The target was a WbuC family cupin fold metalloprotein from Desulfonatronum.

Target sequence: MTTQTTLTRLSPLATISGHVRFQAIGRRMLEQKAVDATRNPRLREMHILHEGDHDPLHRMLNALQPGTYARPHRHLDPPKSEGFVILRGAAGIVLFEERGAEILEEYILLSQARGELIADVRPGVWHTILALEPDTVLYEVKPGPYSPVTDKDFAPWTPDAGSDGAADYIRGLERRFRIACGLNGGAGR

Starting minibinder sequence: MKKYKFSDEQIEEFKKPYKELSPKDSIPSRKTAVKMLNIFLNFAKEMGIKDISLEGIILYYRY

A model of the two together, with the target as the first chain:
């Protein structure tokens, strides 16, 4: 079978497949999405496998390059579970818990090379994702329909994306992650 | 790379969600806001994206 999934530009955030009976994803698609993520100023880009915002089950590829910053957040209405499968490279899932004035961090390493493959995060948990290697790609699953942006609850102790403080924040978070998980300093040194 | 120009009203509208939803130390300066808008518009041009709204640009950066 030589059929390949067709990529169509959906938005600055994502590409989407054409409608067919099924979609099959191979290494070439992961490589292409990694290139797309490098070219995207956010250093990440999705590929949407679900039909659209109204689909009851959202499935996507998420390609991430080191330095990408997704501001820590949670979904409160409705609460949503999220599943993550590492397909290429390595990612860090950081979970946060407020304890009074203190913010506790918990780390989940996903790494193809180490065979740590799946993270499943309960609804309403504060979280973010770090790209720990170049050309990292995750498969992500979460409920739909799309939550309105106005209902997203950004973690108030964190800088907004695009601010100068964001780069320092994500570098510090990655350093803490790597120390806690016994990882090298990576490409960031 | 094209350098786009923006009115004060466009810059303030772009910054409004940051002022209302974020710690004050996360609010972009005018210079930073102009930079973010230029980066986005050049990227969108390169990608052939035609329906661009201020809301879409804010979503791109915050989501």
């Amino acid at each position: 079978m030589t059929t390949q999934t067709t990529l169509t530009r959906l938005s600055p955030l994502a590409t989407i497949s054409g409608h067919v009976r099924f979609q099959a994803i191979g290494r070439r698609m992961l490589e292409q999405k990694a290139v797309d993520a490098t070219r995207n100023p956010r250093l990440r880009e999705m590929h949407i496998l679900h039909e659209g915002d109204h689909d009851p089950l959202h499935r996507m590829l998420n390609a991430l390059q080191p330095g990408t910053y997704a501001r820590p957040h949670r979904h409160l209405d409705p609460p949503k579970s999220e599943g993550f499968v590492i397909l290429r490279g390595a990612a860090g899932i950081v979970l946060f818990e407020e304890r009074g004035a203190e913010i506790l961090e918990e780390y989940i390493l996903l790494s193809q090379a180490r065979g740590e493959l799946i993270a499943d995060v309960r609804p309403g948990v504060w979280h973010t994702i770090l790209a720990l290697e170049p050309d990292t790609v995750l498969y992500e699953v979460k409920p739909g329909p799309y939550s309105p942006v106005t209902d997203k609850d950004f973690a108030p102790w964190t800088p907004d994306a695009g601010s100068d403080g964001a780069a320092d924040y994500i570098r510090g978070l990655e350093r803490r992650f790597r120390i806690a998980c016994g990882l090298n300093g990576g490409a960031g040194r | 790379m094209k350098k786009y120009k923006f009115s004060d009203e466009q810059i303030e509208e772009f910054k409004k969600p940051y002022k209302e939803l974020s710690p004050k130390d996360s609010i972009p300066s005018r210079k930073t806001a102009v930079k973010m808008l230029n980066i986005f518009l050049n990227f969108a041009k390169e990608m052939g994206i035609k329906d661009i709204s201020l809301e879409g640009i804010i979503l791109y950066y915050r989501y």

Every structure and every verdict on binding here came from prediction, not measurement.

## Trial 1: Positions 32, 40 and 46

The first trial gave the binder aspartate in place of Thr32, tyrosine in place of Phe40 and histidine in place of Glu46. For this variant, predicted binding strength shrank drastically against the starting design, our first reference.

All three sat in the second helix, where Thr32 had grazed the target's Gly162 and Asp164, Phe40 had rested on its Pro12, and Glu46 had no regular partner. The variant could not be placed reliably. Repulsion from target Asp164 was plausible, but no single change could be blamed.

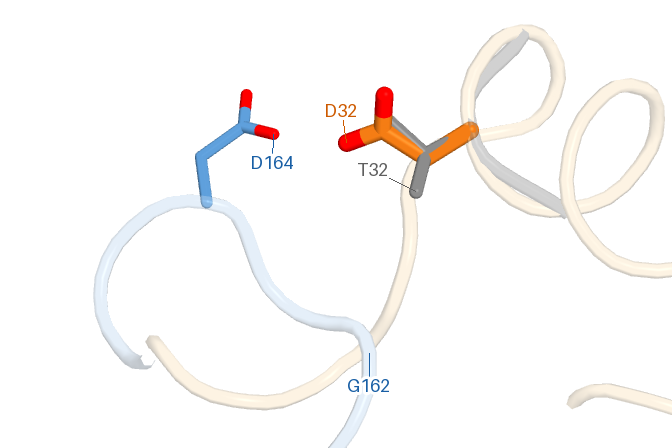
Aspartate (orange) in place of Thr32 (gray), overlaid on the earlier pose, with target Gly162 and Asp164 (blue). These views use one predicted model apiece and draw its polar contacts as dashes; a bond that most other predictions lack is treated as absent in the text.

## Trial 2: Positions 35, 47 and 61

Next came arginine in place of Lys35, leucine in place of Met47 and tryptophan in place of Tyr61. Together they were a gain for predicted binding, and this design became the reference.

In the second helix, methionine had only brushed target Arg9, whereas leucine settled against both Arg9 and Pro12. Position 35 still lacked a steady contact. In the third helix, tryptophan lightly touched target Arg42 as well as Ala161, and elsewhere binder Ile49 picked up target Ser11. Snugger packing may have helped, though no change was tested alone.

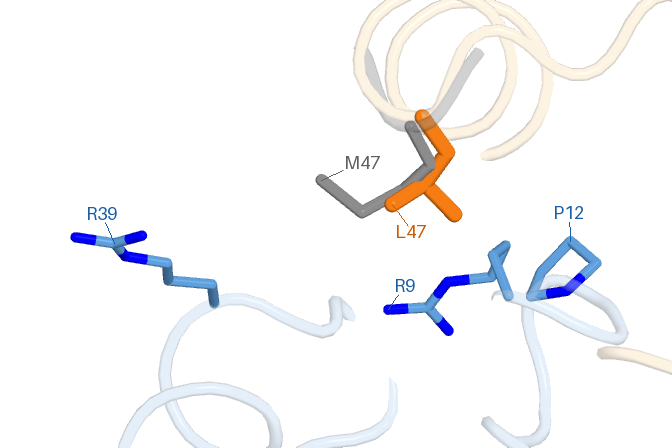
Leucine in place of Met47, with target Arg9, Pro12 and Arg39.

## Trial 3: Position 60

Methionine in place of Tyr60, in the binder's third helix, severely compromised predicted affinity.

Consider what that tyrosine had been doing. It lay against the target's Pro12, Leu13 and Arg42, and hydrogen-bonded with Asn40 and Arg42. With methionine, no dependable binding position emerged, perhaps because a flexible chain could replace neither the ring nor its hydroxyl.

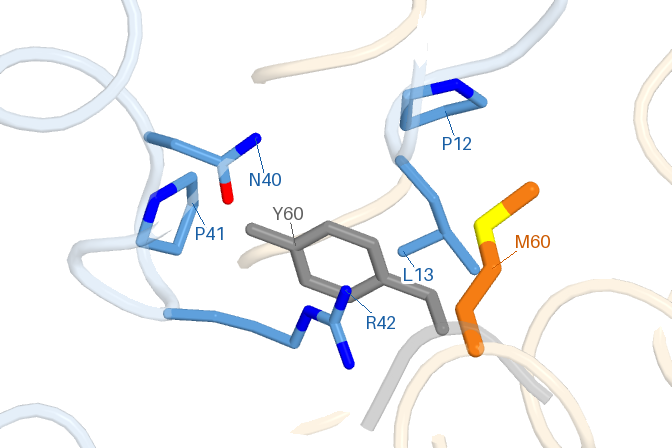
Methionine in place of Tyr60, with target Pro12, Leu13, Asn40 and Arg42.

## Trial 4: Position 23

In terms of predicted binding, isoleucine in place of Pro23 was neither a gain nor a loss, so the reference stayed.

The proline, in a binder loop, had made no lasting contact, while isoleucine reached target Pro156. So an extra nonpolar contact was not automatically worth anything.

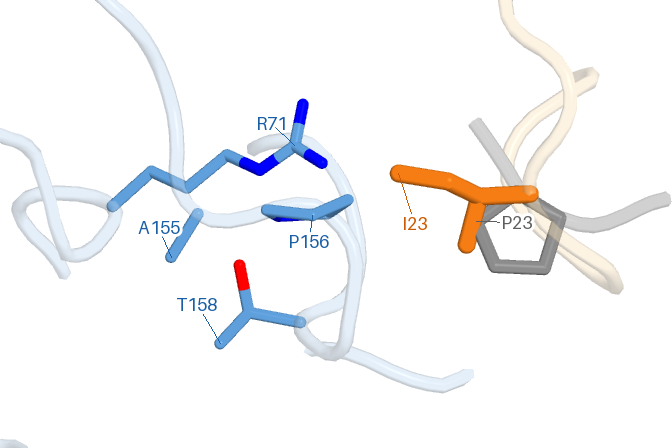
Isoleucine in place of Pro23, with target Ala155, Pro156 and Thr158.

## Trial 5: Position 36

Once aspartate was introduced in place of Met36, the modelled interaction weakened sharply.

This second-helix methionine had leaned on target Gly162, and the variant found no convincing fit. Aspartate is short, charged and costly to strip of water, which probably suited it poorly to covering a glycine in an acidic loop.

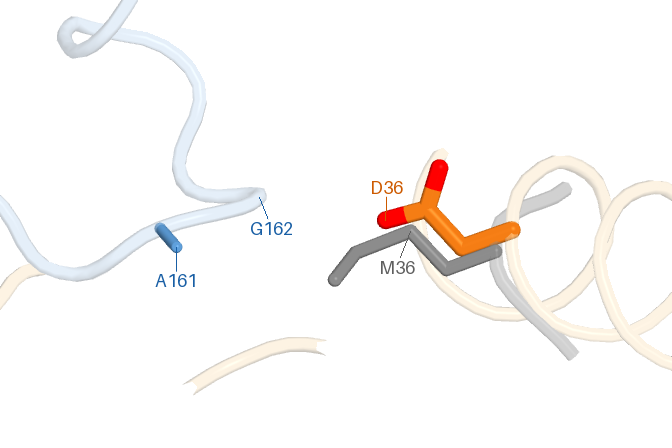
Aspartate in place of Met36, with target Ala161 and Gly162.

## Trial 6: Positions 39, 60 and 61

The binder bearing tryptophan in place of Ile39, isoleucine in place of Tyr60 and phenylalanine in place of Trp61 fell far short of the reference in predicted binding.

Ile39 had met target Pro41 from the second helix, Trp61 had skimmed target Arg42 and Ala161, and Tyr60 had held its hydrogen bonds. The new arrangement was too uncertain to read. After trial 3, losing the tyrosine was the natural suspect, but the other changes could have contributed.

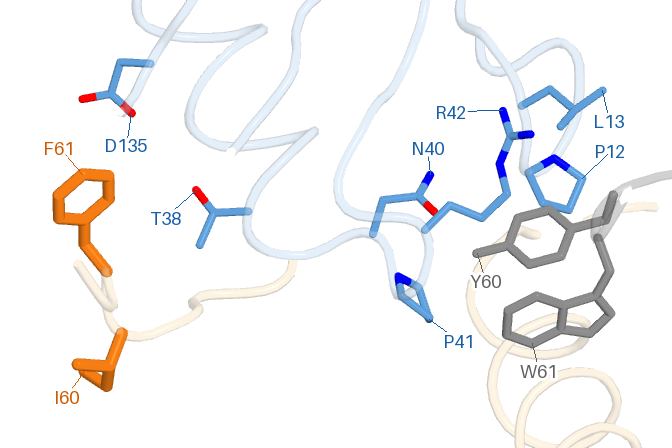
Isoleucine in place of Tyr60 and phenylalanine in place of Trp61, overlaid on the earlier pose, with target Pro12, Asn40 and Arg42.

## Trial 7: Position 40

For the variant with tyrosine in place of Phe40, now the only change, predicted binding strength grew. It became the reference.

Both rings rested on target Pro12, so the local contacts did not explain the gain. Elsewhere, binder Leu21 met target Pro148 and binder Trp61 settled onto target Ala161, suggesting a small shift in fit. Notice that this same change had been discarded with its companions in trial 1.

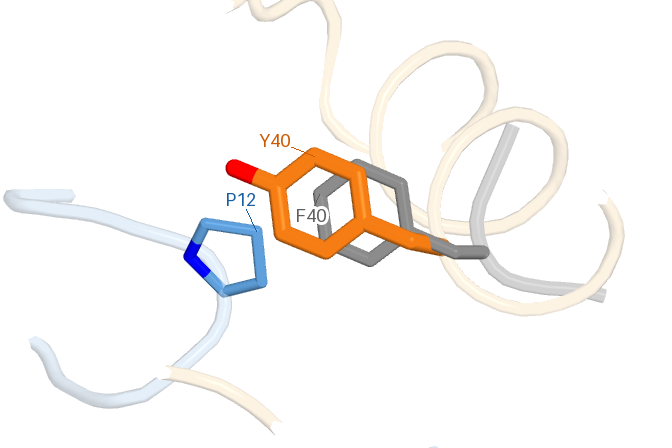
Tyrosine in place of Phe40, with target Pro12.

## Trial 8: Positions 47, 60 and 63

Asparagine in place of Leu47, lysine in place of Tyr60 and phenylalanine in place of Tyr63 were together a heavy loss for predicted binding.

Leu47 had covered target Arg9 and Pro12, while Tyr63, at the binder's tip, had lain against target Leu13, Met46 and Tyr146. No trustworthy complex resulted. Putting two polar side chains by the target's nonpolar Pro12 may have been costly, though the effects could not be separated.

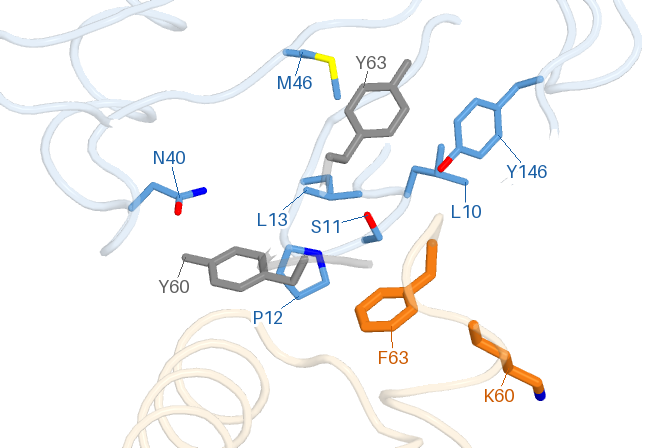
Phenylalanine in place of Tyr63 and lysine in place of Tyr60, overlaid on the earlier pose, with target Pro12, Leu13, Met46 and Tyr146.

## Trial 9: Position 55

Lysine in place of Glu55, in the third helix, boosted predicted affinity and was carried into a new reference.

Neither side chain touched the target consistently. The new contacts lay elsewhere, between binder Pro23 and target Val149 and between binder Thr32 and target Ser163. Reversing the charge might have suited the target's aspartate-rich loop, but no direct contact showed this.

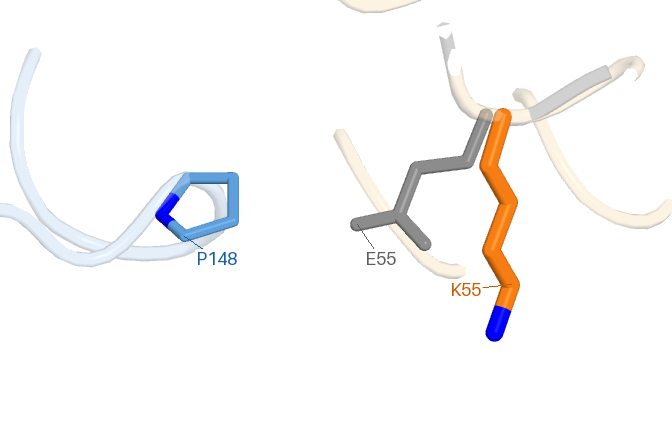
Lysine in place of Glu55, with target Pro148.

## Trial 10: Position 43

In terms of computed binding, isoleucine in place of Phe43 was a long step backward from the reference.

From the second helix, the ring had spanned the target's Pro12, Arg39, Asn40 and Pro41. Isoleucine kept only the prolines. Being hydrophobic was apparently not enough without the ring's breadth.

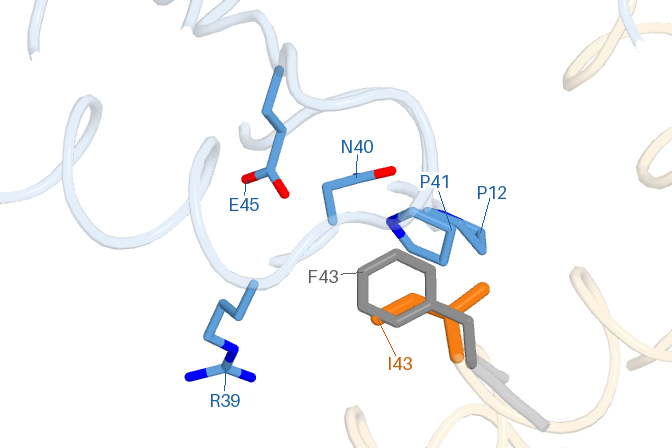
Isoleucine in place of Phe43, with target Pro12, Arg39, Asn40 and Pro41.

## Trial 11: Position 60

With tryptophan in place of Tyr60, the predicted interaction weakened.

Tryptophan retained the tyrosine's packing partners, added target Pro41 and hydrogen-bonded to the backbone of target Pro12. However, the hydrogen bonds to target Asn40 and to the Arg42 backbone disappeared, as did a salt bridge from binder Lys31 to target Asp164, although binder Arg62 gained one with target Asp160. The setback was milder than with methionine, suggesting that a ring did part of the job and tyrosine's hydroxyl mattered too.

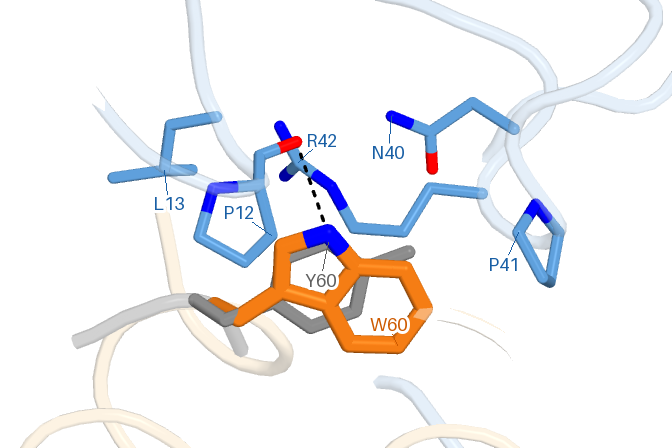
Tryptophan in place of Tyr60, with target Pro12, Asn40, Pro41 and Arg42.

## Trial 12: Position 62

The binder bearing glutamate in place of Arg62 was predicted to underperform the reference by a wide margin.

Either residue reached target Phe154 from the third helix. But binder Tyr63 lost its backbone hydrogen bond to target Arg42, and binder Pro23 left target Val149, while binder Leu59 gained target Tyr146. The arginine had paired with target Asp160 in the starting design, so a negative charge may have been unwelcome here.

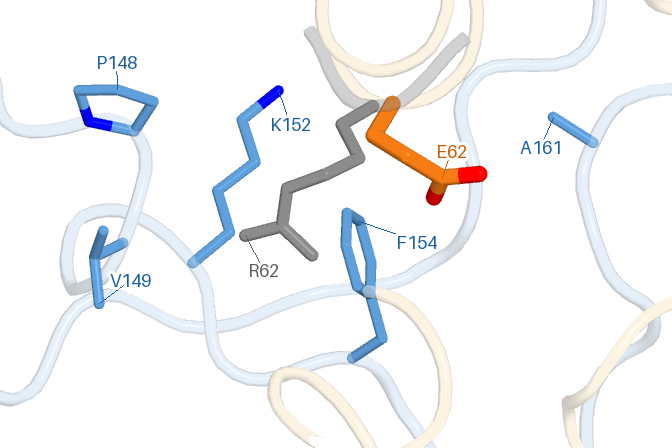
Glutamate in place of Arg62, with target Val149, Lys152 and Phe154.

## Trial 13: Position 63

For the variant with serine in place of Tyr63, predicted binding strength held about level, and the reference stood.

Serine gave up target Met46 and Tyr146, yet kept target Leu13 and the backbone hydrogen bonds to target Arg42 and Arg44. At this terminal position, the main chain seemed to matter more than the ring.

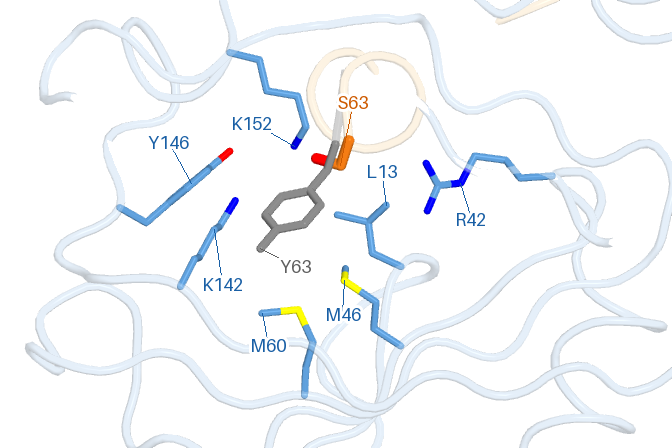
Serine in place of Tyr63, with target Leu13, Arg42, Met46 and Tyr146.

## Trial 14: Position 62

Histidine in place of Arg62 was a large loss for predicted binding.

Where arginine had lain against target Phe154, the histidine variant had no reliable placement at all. Histidine is mostly neutral, so repulsion alone could not explain both replacements. More likely, both lacked arginine's reach or positive charge.

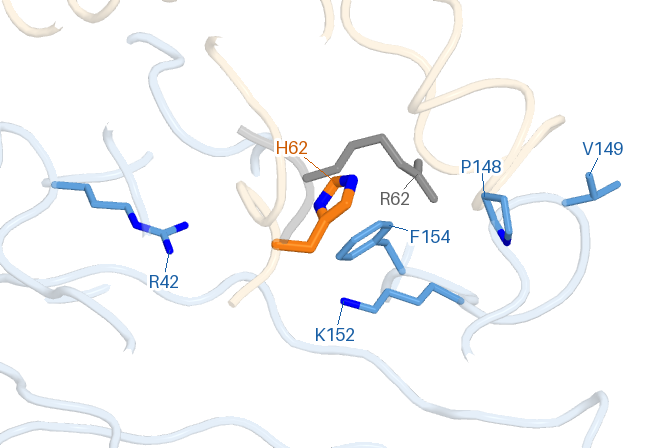
Histidine in place of Arg62, with target Arg42, Lys152 and Phe154.

## Trial 15: Position 43

Methionine in place of Phe43 greatly compromised computed affinity.

Like isoleucine, it held the target's Pro12 and Pro41 but let go of Arg39 and Asn40. Contacts also shifted farther off, where binder Lys31 lost its salt bridge to target Asp164. Two different nonpolar substitutes now pointed toward a need for a broad, flat face.

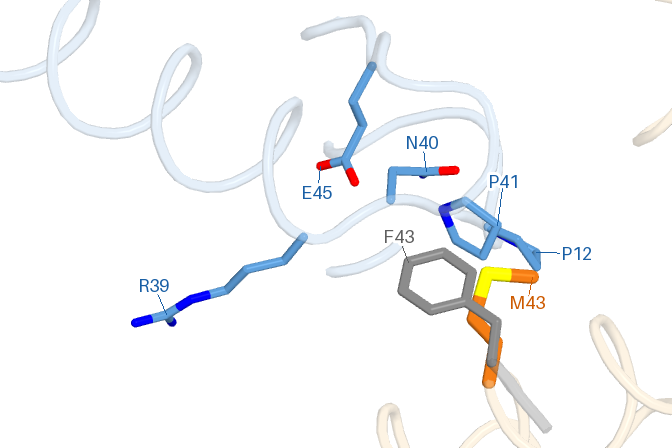
Methionine in place of Phe43, with target Pro12, Arg39, Asn40 and Pro41.

## Trial 16: Position 61

In terms of predicted binding, tyrosine in place of Trp61 was a step backward from the reference.

Tryptophan had covered target Ala161 and Gly162, while tyrosine covered only the glycine. Other binder contacts with target Val149, Ser163 and Asp164 also fell away. This reversal isolated one change from trial 2, and suggested that the larger ring helped seat the binder along this loop.

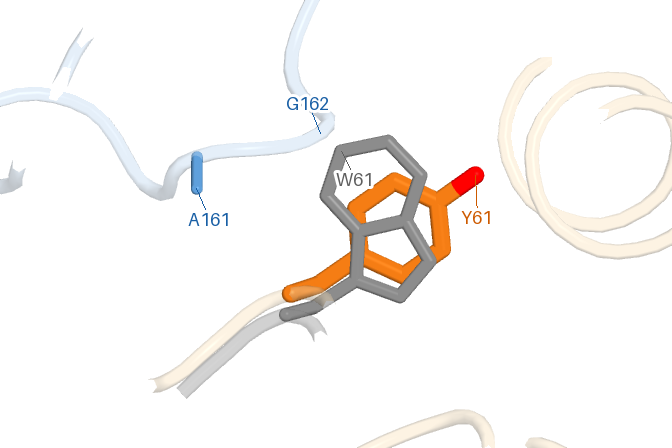
Tyrosine in place of Trp61, with target Ala161 and Gly162.

## What the predictions favored

The best design came from trial 9 and was predicted to bind far better than the start. It carried arginine in place of Lys35, tyrosine in place of Phe40, leucine in place of Met47, lysine in place of Glu55 and tryptophan in place of Tyr61.

Final sequence: MKKYKFSDEQIEEFKKPYKELSPKDSIPSRKTAVRMLNIYLNFAKELGIKDISLKGIILYWRY

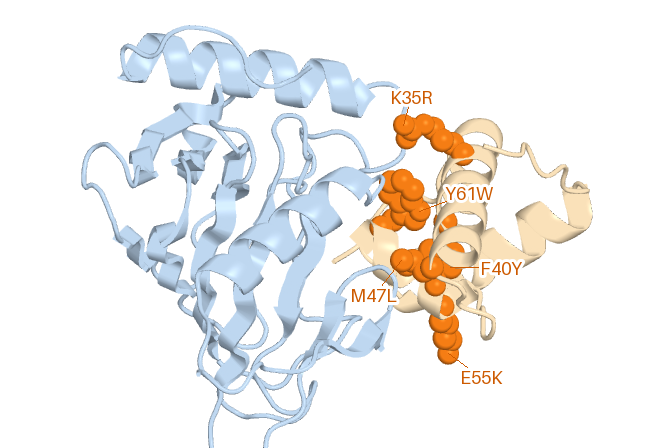
The final complex, with the target pale blue, the binder pale orange and the changed side chains as orange spheres.

So what did this target want? Around its Pro12 and its stretch from Arg39 to Arg42, the predictions favored a binder with a hydrogen-bonding tyrosine at 60, phenylalanine at 43 and tyrosine at 40, perhaps helped by leucine at 47. Along the target's acidic loop, they favored binder Trp61 and Arg62. Lysine beat glutamate at binder position 55 without a steady contact, while positions 23 and 63 tolerated the single changes tried.

The predictions argued against acidic side chains at binder positions 36 and 62, histidine at 62, a smaller ring at 61 and losing the ring at 43. None of the replacements tried for Tyr60 matched it.